The starting design is an 81-residue minibinder against the bacterial divalent-cation tolerance protein CutA.

Target sequence: MFRNLRLVYITTPTKDEAKSIASALLEQKLVACANIIEGMTSIYEWEGEIKEESECVLLLKAPYHNIARITKRVKSIHSADVPCVVSLTLTEQEGNEAFLDWILQQAPHSEYEIRSADDFQY

Starting design: GITIKSKLSPSLQKLIIRYAQAAARQLLEKNGEKYSYRQLFRDVLIQLVHTAEVMDDEDDEEMFRRFYESNGLDYESVANQ

This is the structural model for those sequences.
Amino acid sequence: MFRNLRLVYITTPTKDEAKSIASALLEQKLVACANIIEGMTSIYEWEGEIKEESECVLLLKAPYHNIARITKRVKSIHSADVPCVVSLTLTEQEGNEAFLDWILQQAPHSEYEIRSADDFQY
Amino acid sequence: GITIKSKLSPSLQKLIIRYAQAAARQLLEKNGEKYSYRQLFRDVLIQLVHTAEVMDDEDDEEMFRRFYESNGLDYESVANQ
């Protein structure tokens, strides 16, 4: 199976915001799970100054076909004008196969059933 | 035959099949014997149909470009034919 799974990386200013985003996405079944990690220090340059801020990391596991909707939903909830929401590809067929299958099962999508493919190039 | 019971236009369904066939060939080349062509085509087809059904933008080619580029595939070789 070609699963095409993504790890989504998000930063939020507070744990409460991370929880709000995670809850919304889980309720919509767009993601399989969420991990919130507190105690992250963000260091960056803005308008000629080095800024240092305490933030949270929010990690999500989801199939590729939900990423556009996840990104849109995160942008609608997130307090920042330009929020950090990016994704990484999970390498195919590496890791615990049962867990990878579980991700797909927890974030199902489609009211459609594709019963067969006329997939040969004739 | 492929039966897509959806509101997607016949022209979009035809494009999805074409792009799914090409993506499956490219994925097969990259992954050697980990997959069959039939498995890749079915998995890609399902993913593109799902993406198209919930797509908020109106540019079908951008949807295909995003899928290809996000998976390290050559979109231009397919789009220019």

The binder's second helix supplies most of the interface. Its early residues join helix 1 and the connecting loop around target M1 and F2, while its later turns reach target H65, R69 and the stretch from H109 to I114. Helix 3 meets target Y64 and R6, and the binder's first strand lies beside target A117. All structures and binding outcomes here are predictions from modelling, not measurements. Each variant is compared with the working design, the best found up to that point.

## Variant 1: N31L+H50D

Binder N31, in helix 1, has no stable contact, while H50, in helix 2, touches target H65, H109 and S110. Introduced into the starting design, N31L+H50D produces a predicted gain in binding.

L31 rests against target F2 and E92, and its backbone hydrogen-bonds to Q93. D50 forms a salt bridge with target R69 and hydrogen bonds with S110 and Y112. Binder T3 and K5 also gain backbone pairing with target R115 and E113. Both nonpolar cover for F2 and the polar network may help, though their shares cannot be separated. This variant becomes the working design.

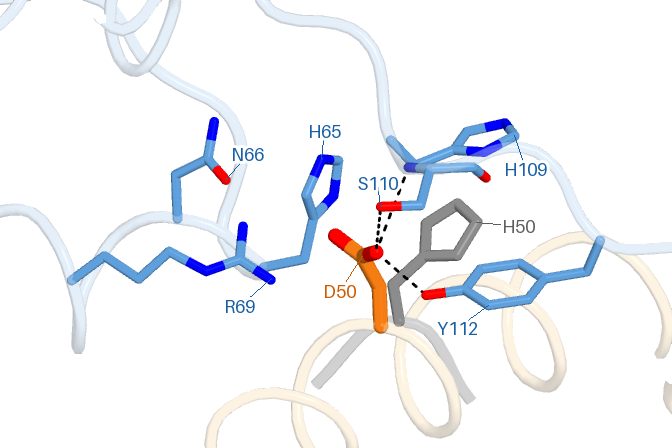
H50D near target H65, R69, H109, S110 and Y112, with the old side chain gray, the new one orange and target residues blue. Dashes in these pictures mark polar contacts in a single prediction; the description keeps to bonds found in a majority of the models.

## Variant 2: F67E

Binder F67, in helix 3, lies against target Y64. In silico, the F67E variant's affinity declines sharply relative to the working design. Glutamate still reaches Y64, but a charged group is probably a poor substitute for an aromatic partner.

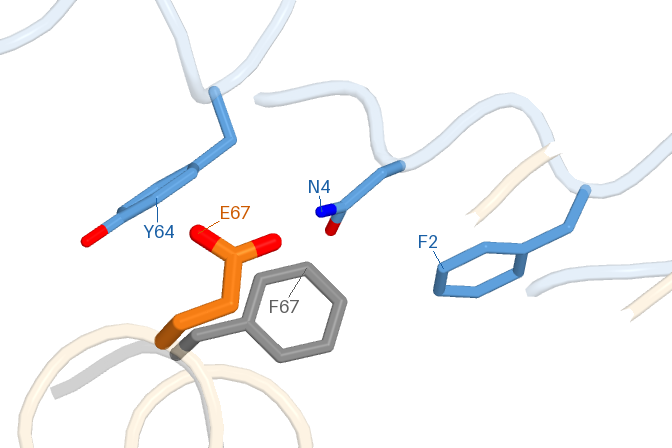
F67E with target F2, N4 and Y64.

## Variant 3: Q47F+E53V

In helix 2, Q47 hydrogen-bonds to target N4 and the F2 backbone, and E53 leans on target Y112. The binder bearing Q47F+E53V is predicted to engage the target far less tightly than the working design does. No reliable bound arrangement emerges, so contacts cannot explain the loss. A rigid ring may fit badly at position 47, but neither mutation is tested alone.

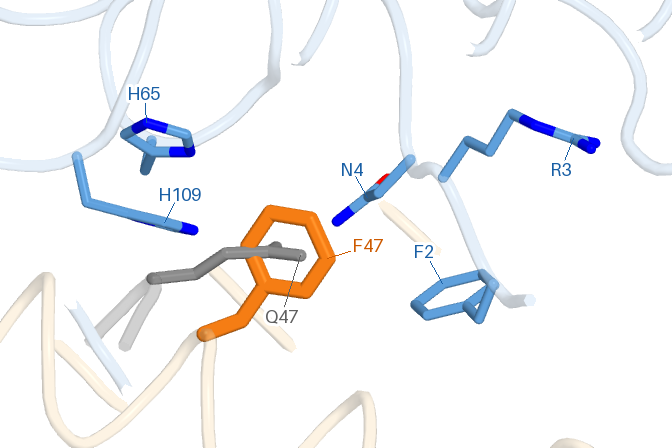
Q47F with target F2, N4, H65 and H109.

## Variant 4: I4Y+Q47E

Binder I4, in the strand, grazes target Y112 and E113, while Q47 bonds to target F2 and N4. Introduced into the working design, I4Y+Q47E produces a computed loss in binding.

Y4 makes little contact. E47 keeps the bond to target N4 and adds one to the H65 backbone, but releases the F2 backbone. This site may prefer an uncharged residue, although I4Y could also contribute.

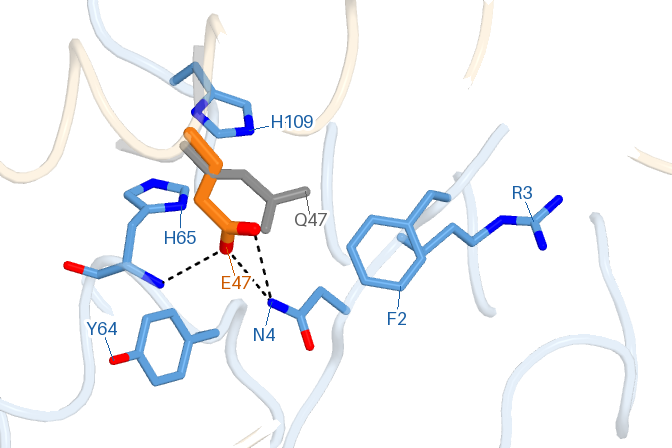
Q47E with target F2, N4, Y64, H65 and H109.

## Variant 5: I46V

Binder I46, in helix 2, contacts target H109, Y112 and I114. The I46V variant's modelled affinity is on par with the working design's. The shorter valine loses only I114, suggesting that this contact is dispensable. Like other ties, it is not carried forward.

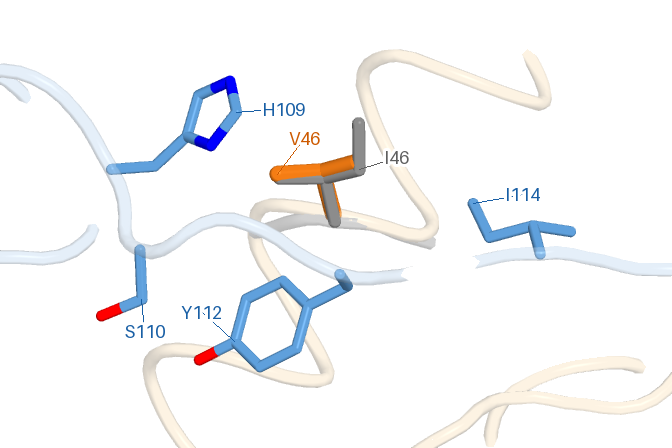
I46V with target H109, Y112 and I114.

## Variant 6: E53M

Binder E53 sits against target Y112. With E53M, the binder is expected to engage the target about as tightly as the working design does. Methionine only brushes Y112, and the salt bridge from binder D50 to target R69 disappears, so neither interaction seems essential.

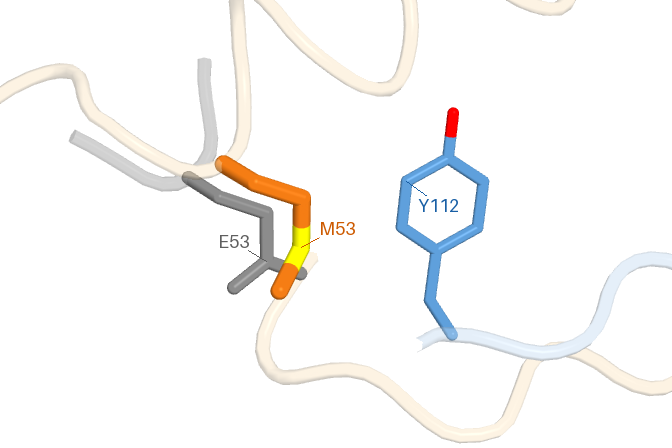
E53M beside target Y112.

## Variant 7: Y37T+E53N

Near opposite ends of helix 2, Y37 touches target Y122 and E53 touches target Y112. Introducing Y37T+E53N produces no net change in predicted binding. T37 has no lasting contact and the strand's bonds to target E113 and R115 are lost, while N53 hydrogen-bonds to Y112. These changes may be minor or may offset each other.

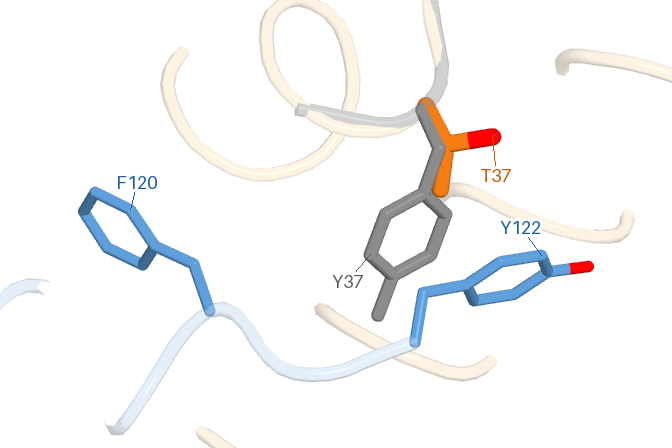
Y37T with target F120 and Y122.

## Variant 8: D43G

Binder D43, in helix 2, lies against target M1 and F2 and hydrogen-bonds to the F2 backbone. In silico, the D43G variant's affinity roughly matches the working design's. Glycine gives up most of this contact, but binder K34 gains a bond to the target E92 backbone, which may compensate.

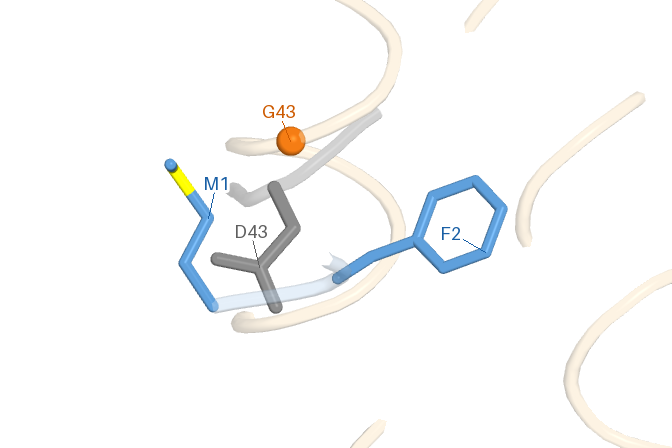
D43G with target M1 and F2.

## Variant 9: V54D

Binder V54, late in helix 2, rests on target R69. The binder bearing V54D is predicted to hold the target about as tightly as the working design does. Aspartate adds a salt bridge to R69, whose benefit may be cancelled by the cost of stripping water from the charges.

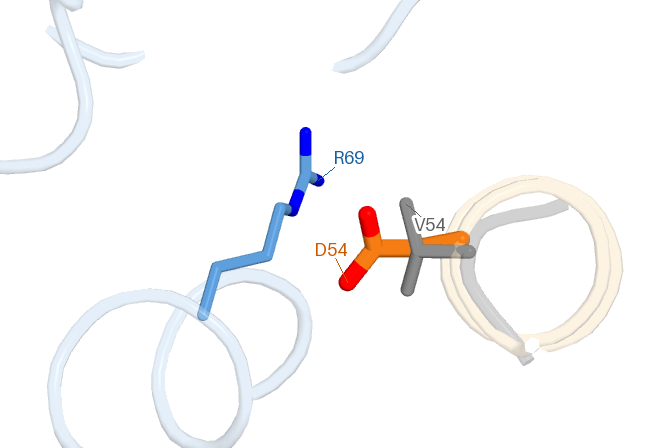
V54D beside target R69.

## Variant 10: V49L

Binder V49, in helix 2, contacts target Y112. Introduced into the working design, V49L produces a gain in computed binding.

Leucine keeps that contact, and its longer side chain may fit the ring better. Binder Q47 now reaches target H65 and V54 reaches target A68, while D50 gains a backbone bond to Y112 and loses its salt bridge. The helix appears to settle differently. V49L joins N31L+H50D in the working design.

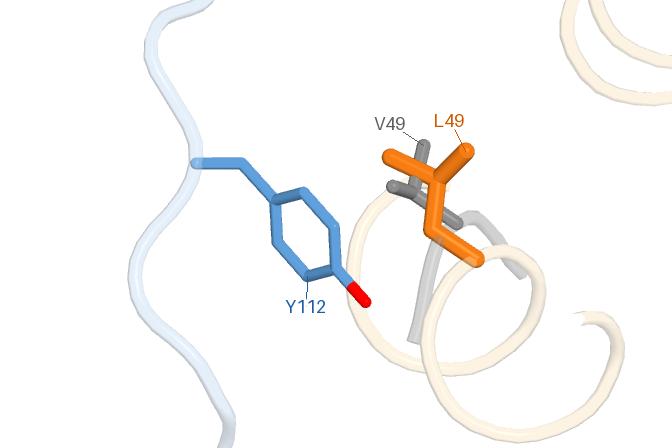
V49L beside target Y112.

## Variant 11: Y35K

Binder Y35, in the loop before helix 2, covers target M1. In silico, the Y35K variant's affinity declines relative to the working design. Lysine leaves M1 and only skims target Q93, and binder L31 loses target F2. The ring probably helps organize this nonpolar cluster.

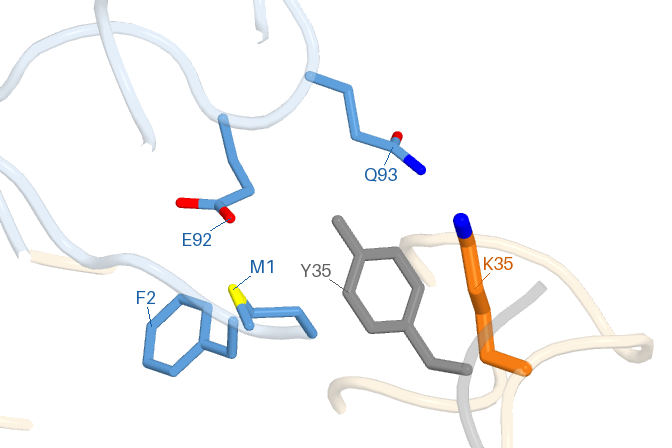
Y35K with target M1, F2, E92 and Q93.

## Variant 12: L31F+Q47M

Binder L31 contacts target F2, E92 and Q93, while Q47 bonds to target F2 and N4 and touches H65. The binder bearing L31F+Q47M is expected to engage about as tightly as the working design. F31 keeps the same neighbors. M47 loses the hydrogen bonds but adds target Y64, so flexible packing may stand in for polar contact.

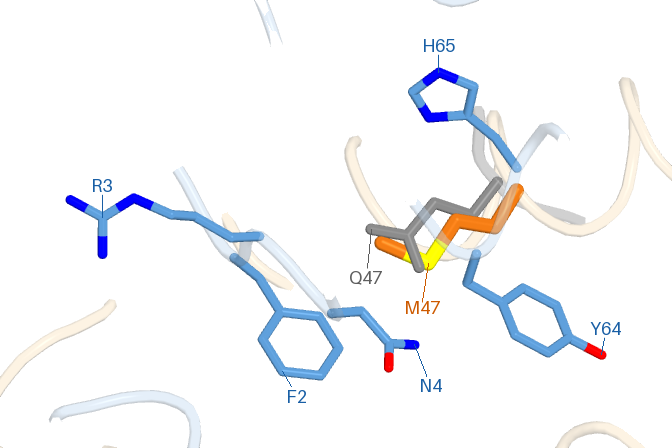
Q47M with target F2, N4, Y64 and H65.

## Variant 13: G1Y+L31N

Binder G1 pairs with the backbone of target A117, and L31 lies against target F2, E92 and Q93. Introducing G1Y+L31N produces a predicted loss in binding. Y1 keeps its backbone bond and adds packing, whereas the restored N31 makes no stable contact. Losing leucine is the likelier cause, though it is not isolated.

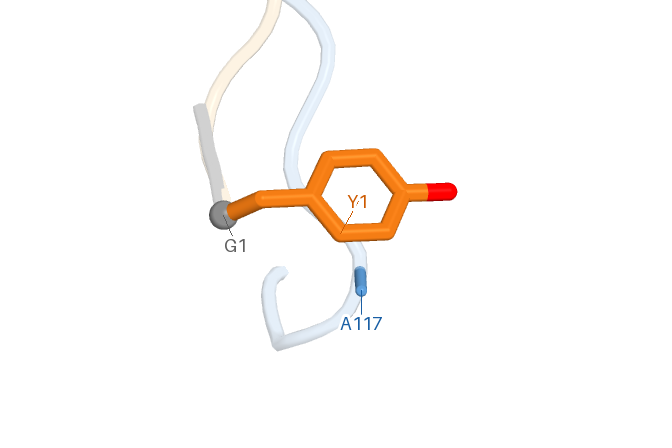
G1Y beside target A117.

## Variant 14: K34Y+Q39V

Binder loop residue K34 grazes target Q93, and Q39, in helix 2, touches target M1. The K34Y+Q39V variant's computed affinity is level with the working design's. Y34 settles against Q93 and V39 retains M1, suggesting that the glutamine amide is unnecessary.

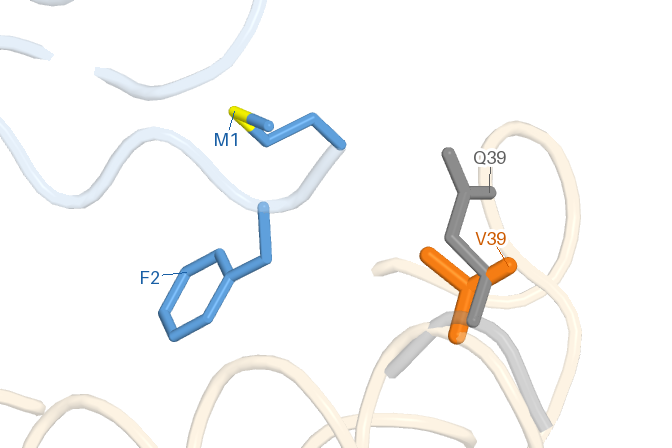
Q39V with target M1 and F2.

## Variant 15: Q39K+L40Q

In helix 2, Q39 and L40 contact target M1 and F2, respectively. The binder bearing Q39K+L40Q is predicted to engage far less tightly than the working design.

K39 loses M1, and Q40 scarcely reaches F2. Binder L31 also loses its packing against F2, and D43 against both residues. Added charge and polarity probably disrupt the nonpolar cradle around the target's N-terminus.

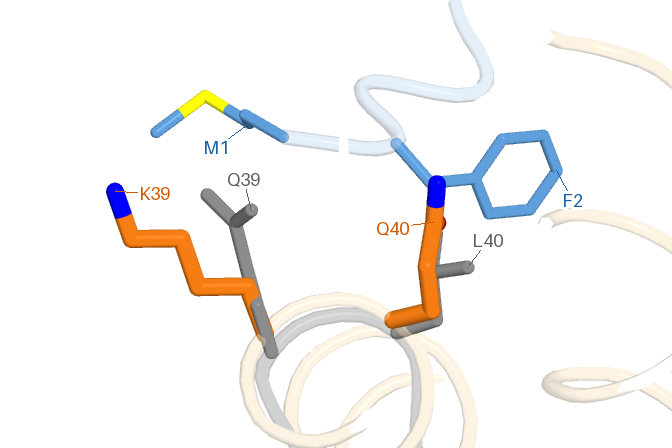
Q39K+L40Q with target M1 and F2.

## Variant 16: L31Y+T51V

Binder L31 contacts target F2, E92 and Q93, while T51, in helix 2, skims target Y64, H65 and A68. Introduced into the working design, L31Y+T51V produces a loss in modelled binding.

Y31 keeps leucine's neighbors and V51 rests on Y64 and H65, but binder Q47 and V54 lose target H65 and A68. Either mutation might shift the helix, and the contacts do not settle which.

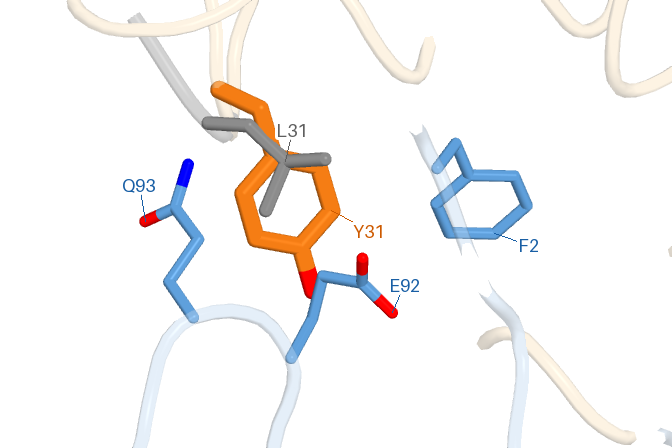
L31Y with target F2, E92 and Q93.

## Variant 17: R38H+L45K

In helix 2, R38 brushes target F120 and L45 lies against target I114. In silico, the R38H+L45K variant's affinity falls far below the working design's. H38 has no stable contact, K45 leaves I114 for a glancing contact with target D119, and the strand's bonds to target E113 and R115 vanish. Replacing a hydrophobic contact with a charge is the more plausible cause, although R38H may contribute.

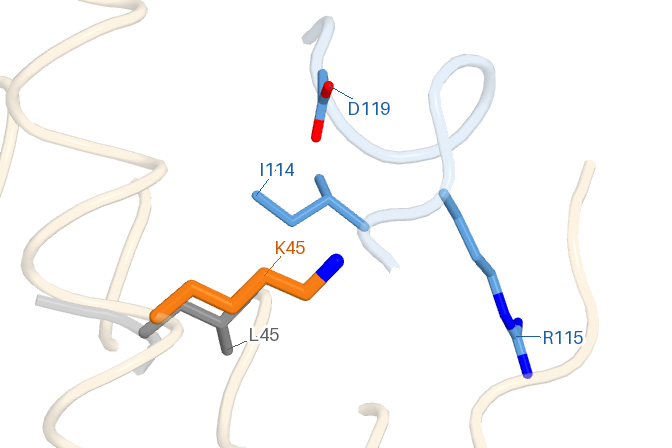
L45K with target I114, R115 and D119.

## Variant 18: L49Y+S70L

Binder L49 touches target Y112, and S70, in helix 3, hydrogen-bonds to target R6 and, through its backbone, T89. The binder bearing L49Y+S70L is expected to engage far less tightly than the working design.

Y49 still meets Y112. L70 touches target Y64 and bonds to R6 only through its backbone, while binder Q47 and V54 lose target H65 and A68. Extra bulk at either position, or the missing serine hydroxyl, may be responsible.

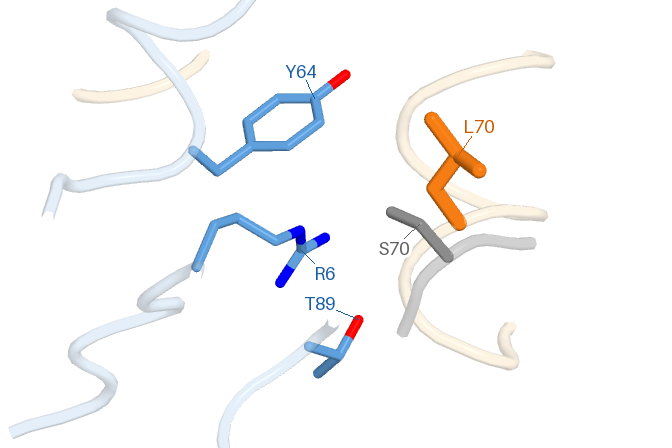
S70L with target R6, Y64 and T89.

## The final design

The best design overall is variant 10, carrying N31L+V49L+H50D. It has a confidently modelled interface and is predicted to bind far better than the starting design.

Final sequence: GITIKSKLSPSLQKLIIRYAQAAARQLLEKLGEKYSYRQLFRDVLIQLLDTAEVMDDEDDEEMFRRFYESNGLDYESVANQ

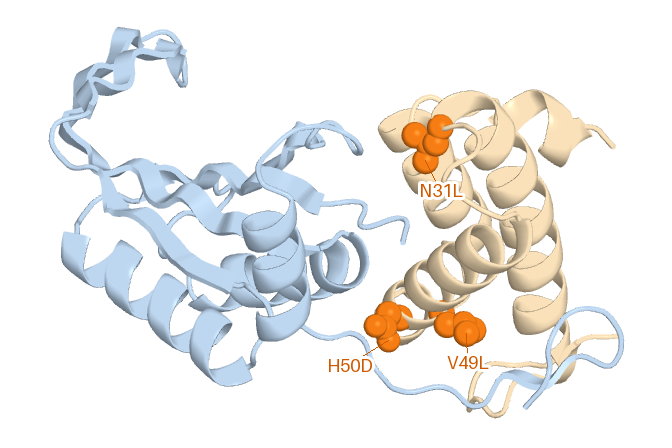
The final complex, with the target pale blue, the binder pale orange and side chains that differ from the start as orange spheres.

## What CutA wants from a binder

The predictions favor a largely nonpolar cradle for target M1 and F2, built from binder L27, L31, Y35, L40 and V44. They also favor leucine at 45 against target I114, leucine over valine at 49 against target Y112, and phenylalanine at 67 against target Y64.

Polar residues complete the favored interface: D50 bonds to target S110 and Y112, Q47 to target F2 and N4, and S70 and N71 to target R6. Methionine at 47 is tolerated alongside phenylalanine at 31. Binder positions 43, 46, 53 and 54 each accept a single mutation with little predicted effect, and an extra salt bridge to target R69 brings no evident benefit.

Above all, the predictions argue against replacing hydrophobic contacts with charged or polar side chains. They also suggest caution with aromatic rings at binder positions 47 and 49, although that evidence comes only from paired mutations.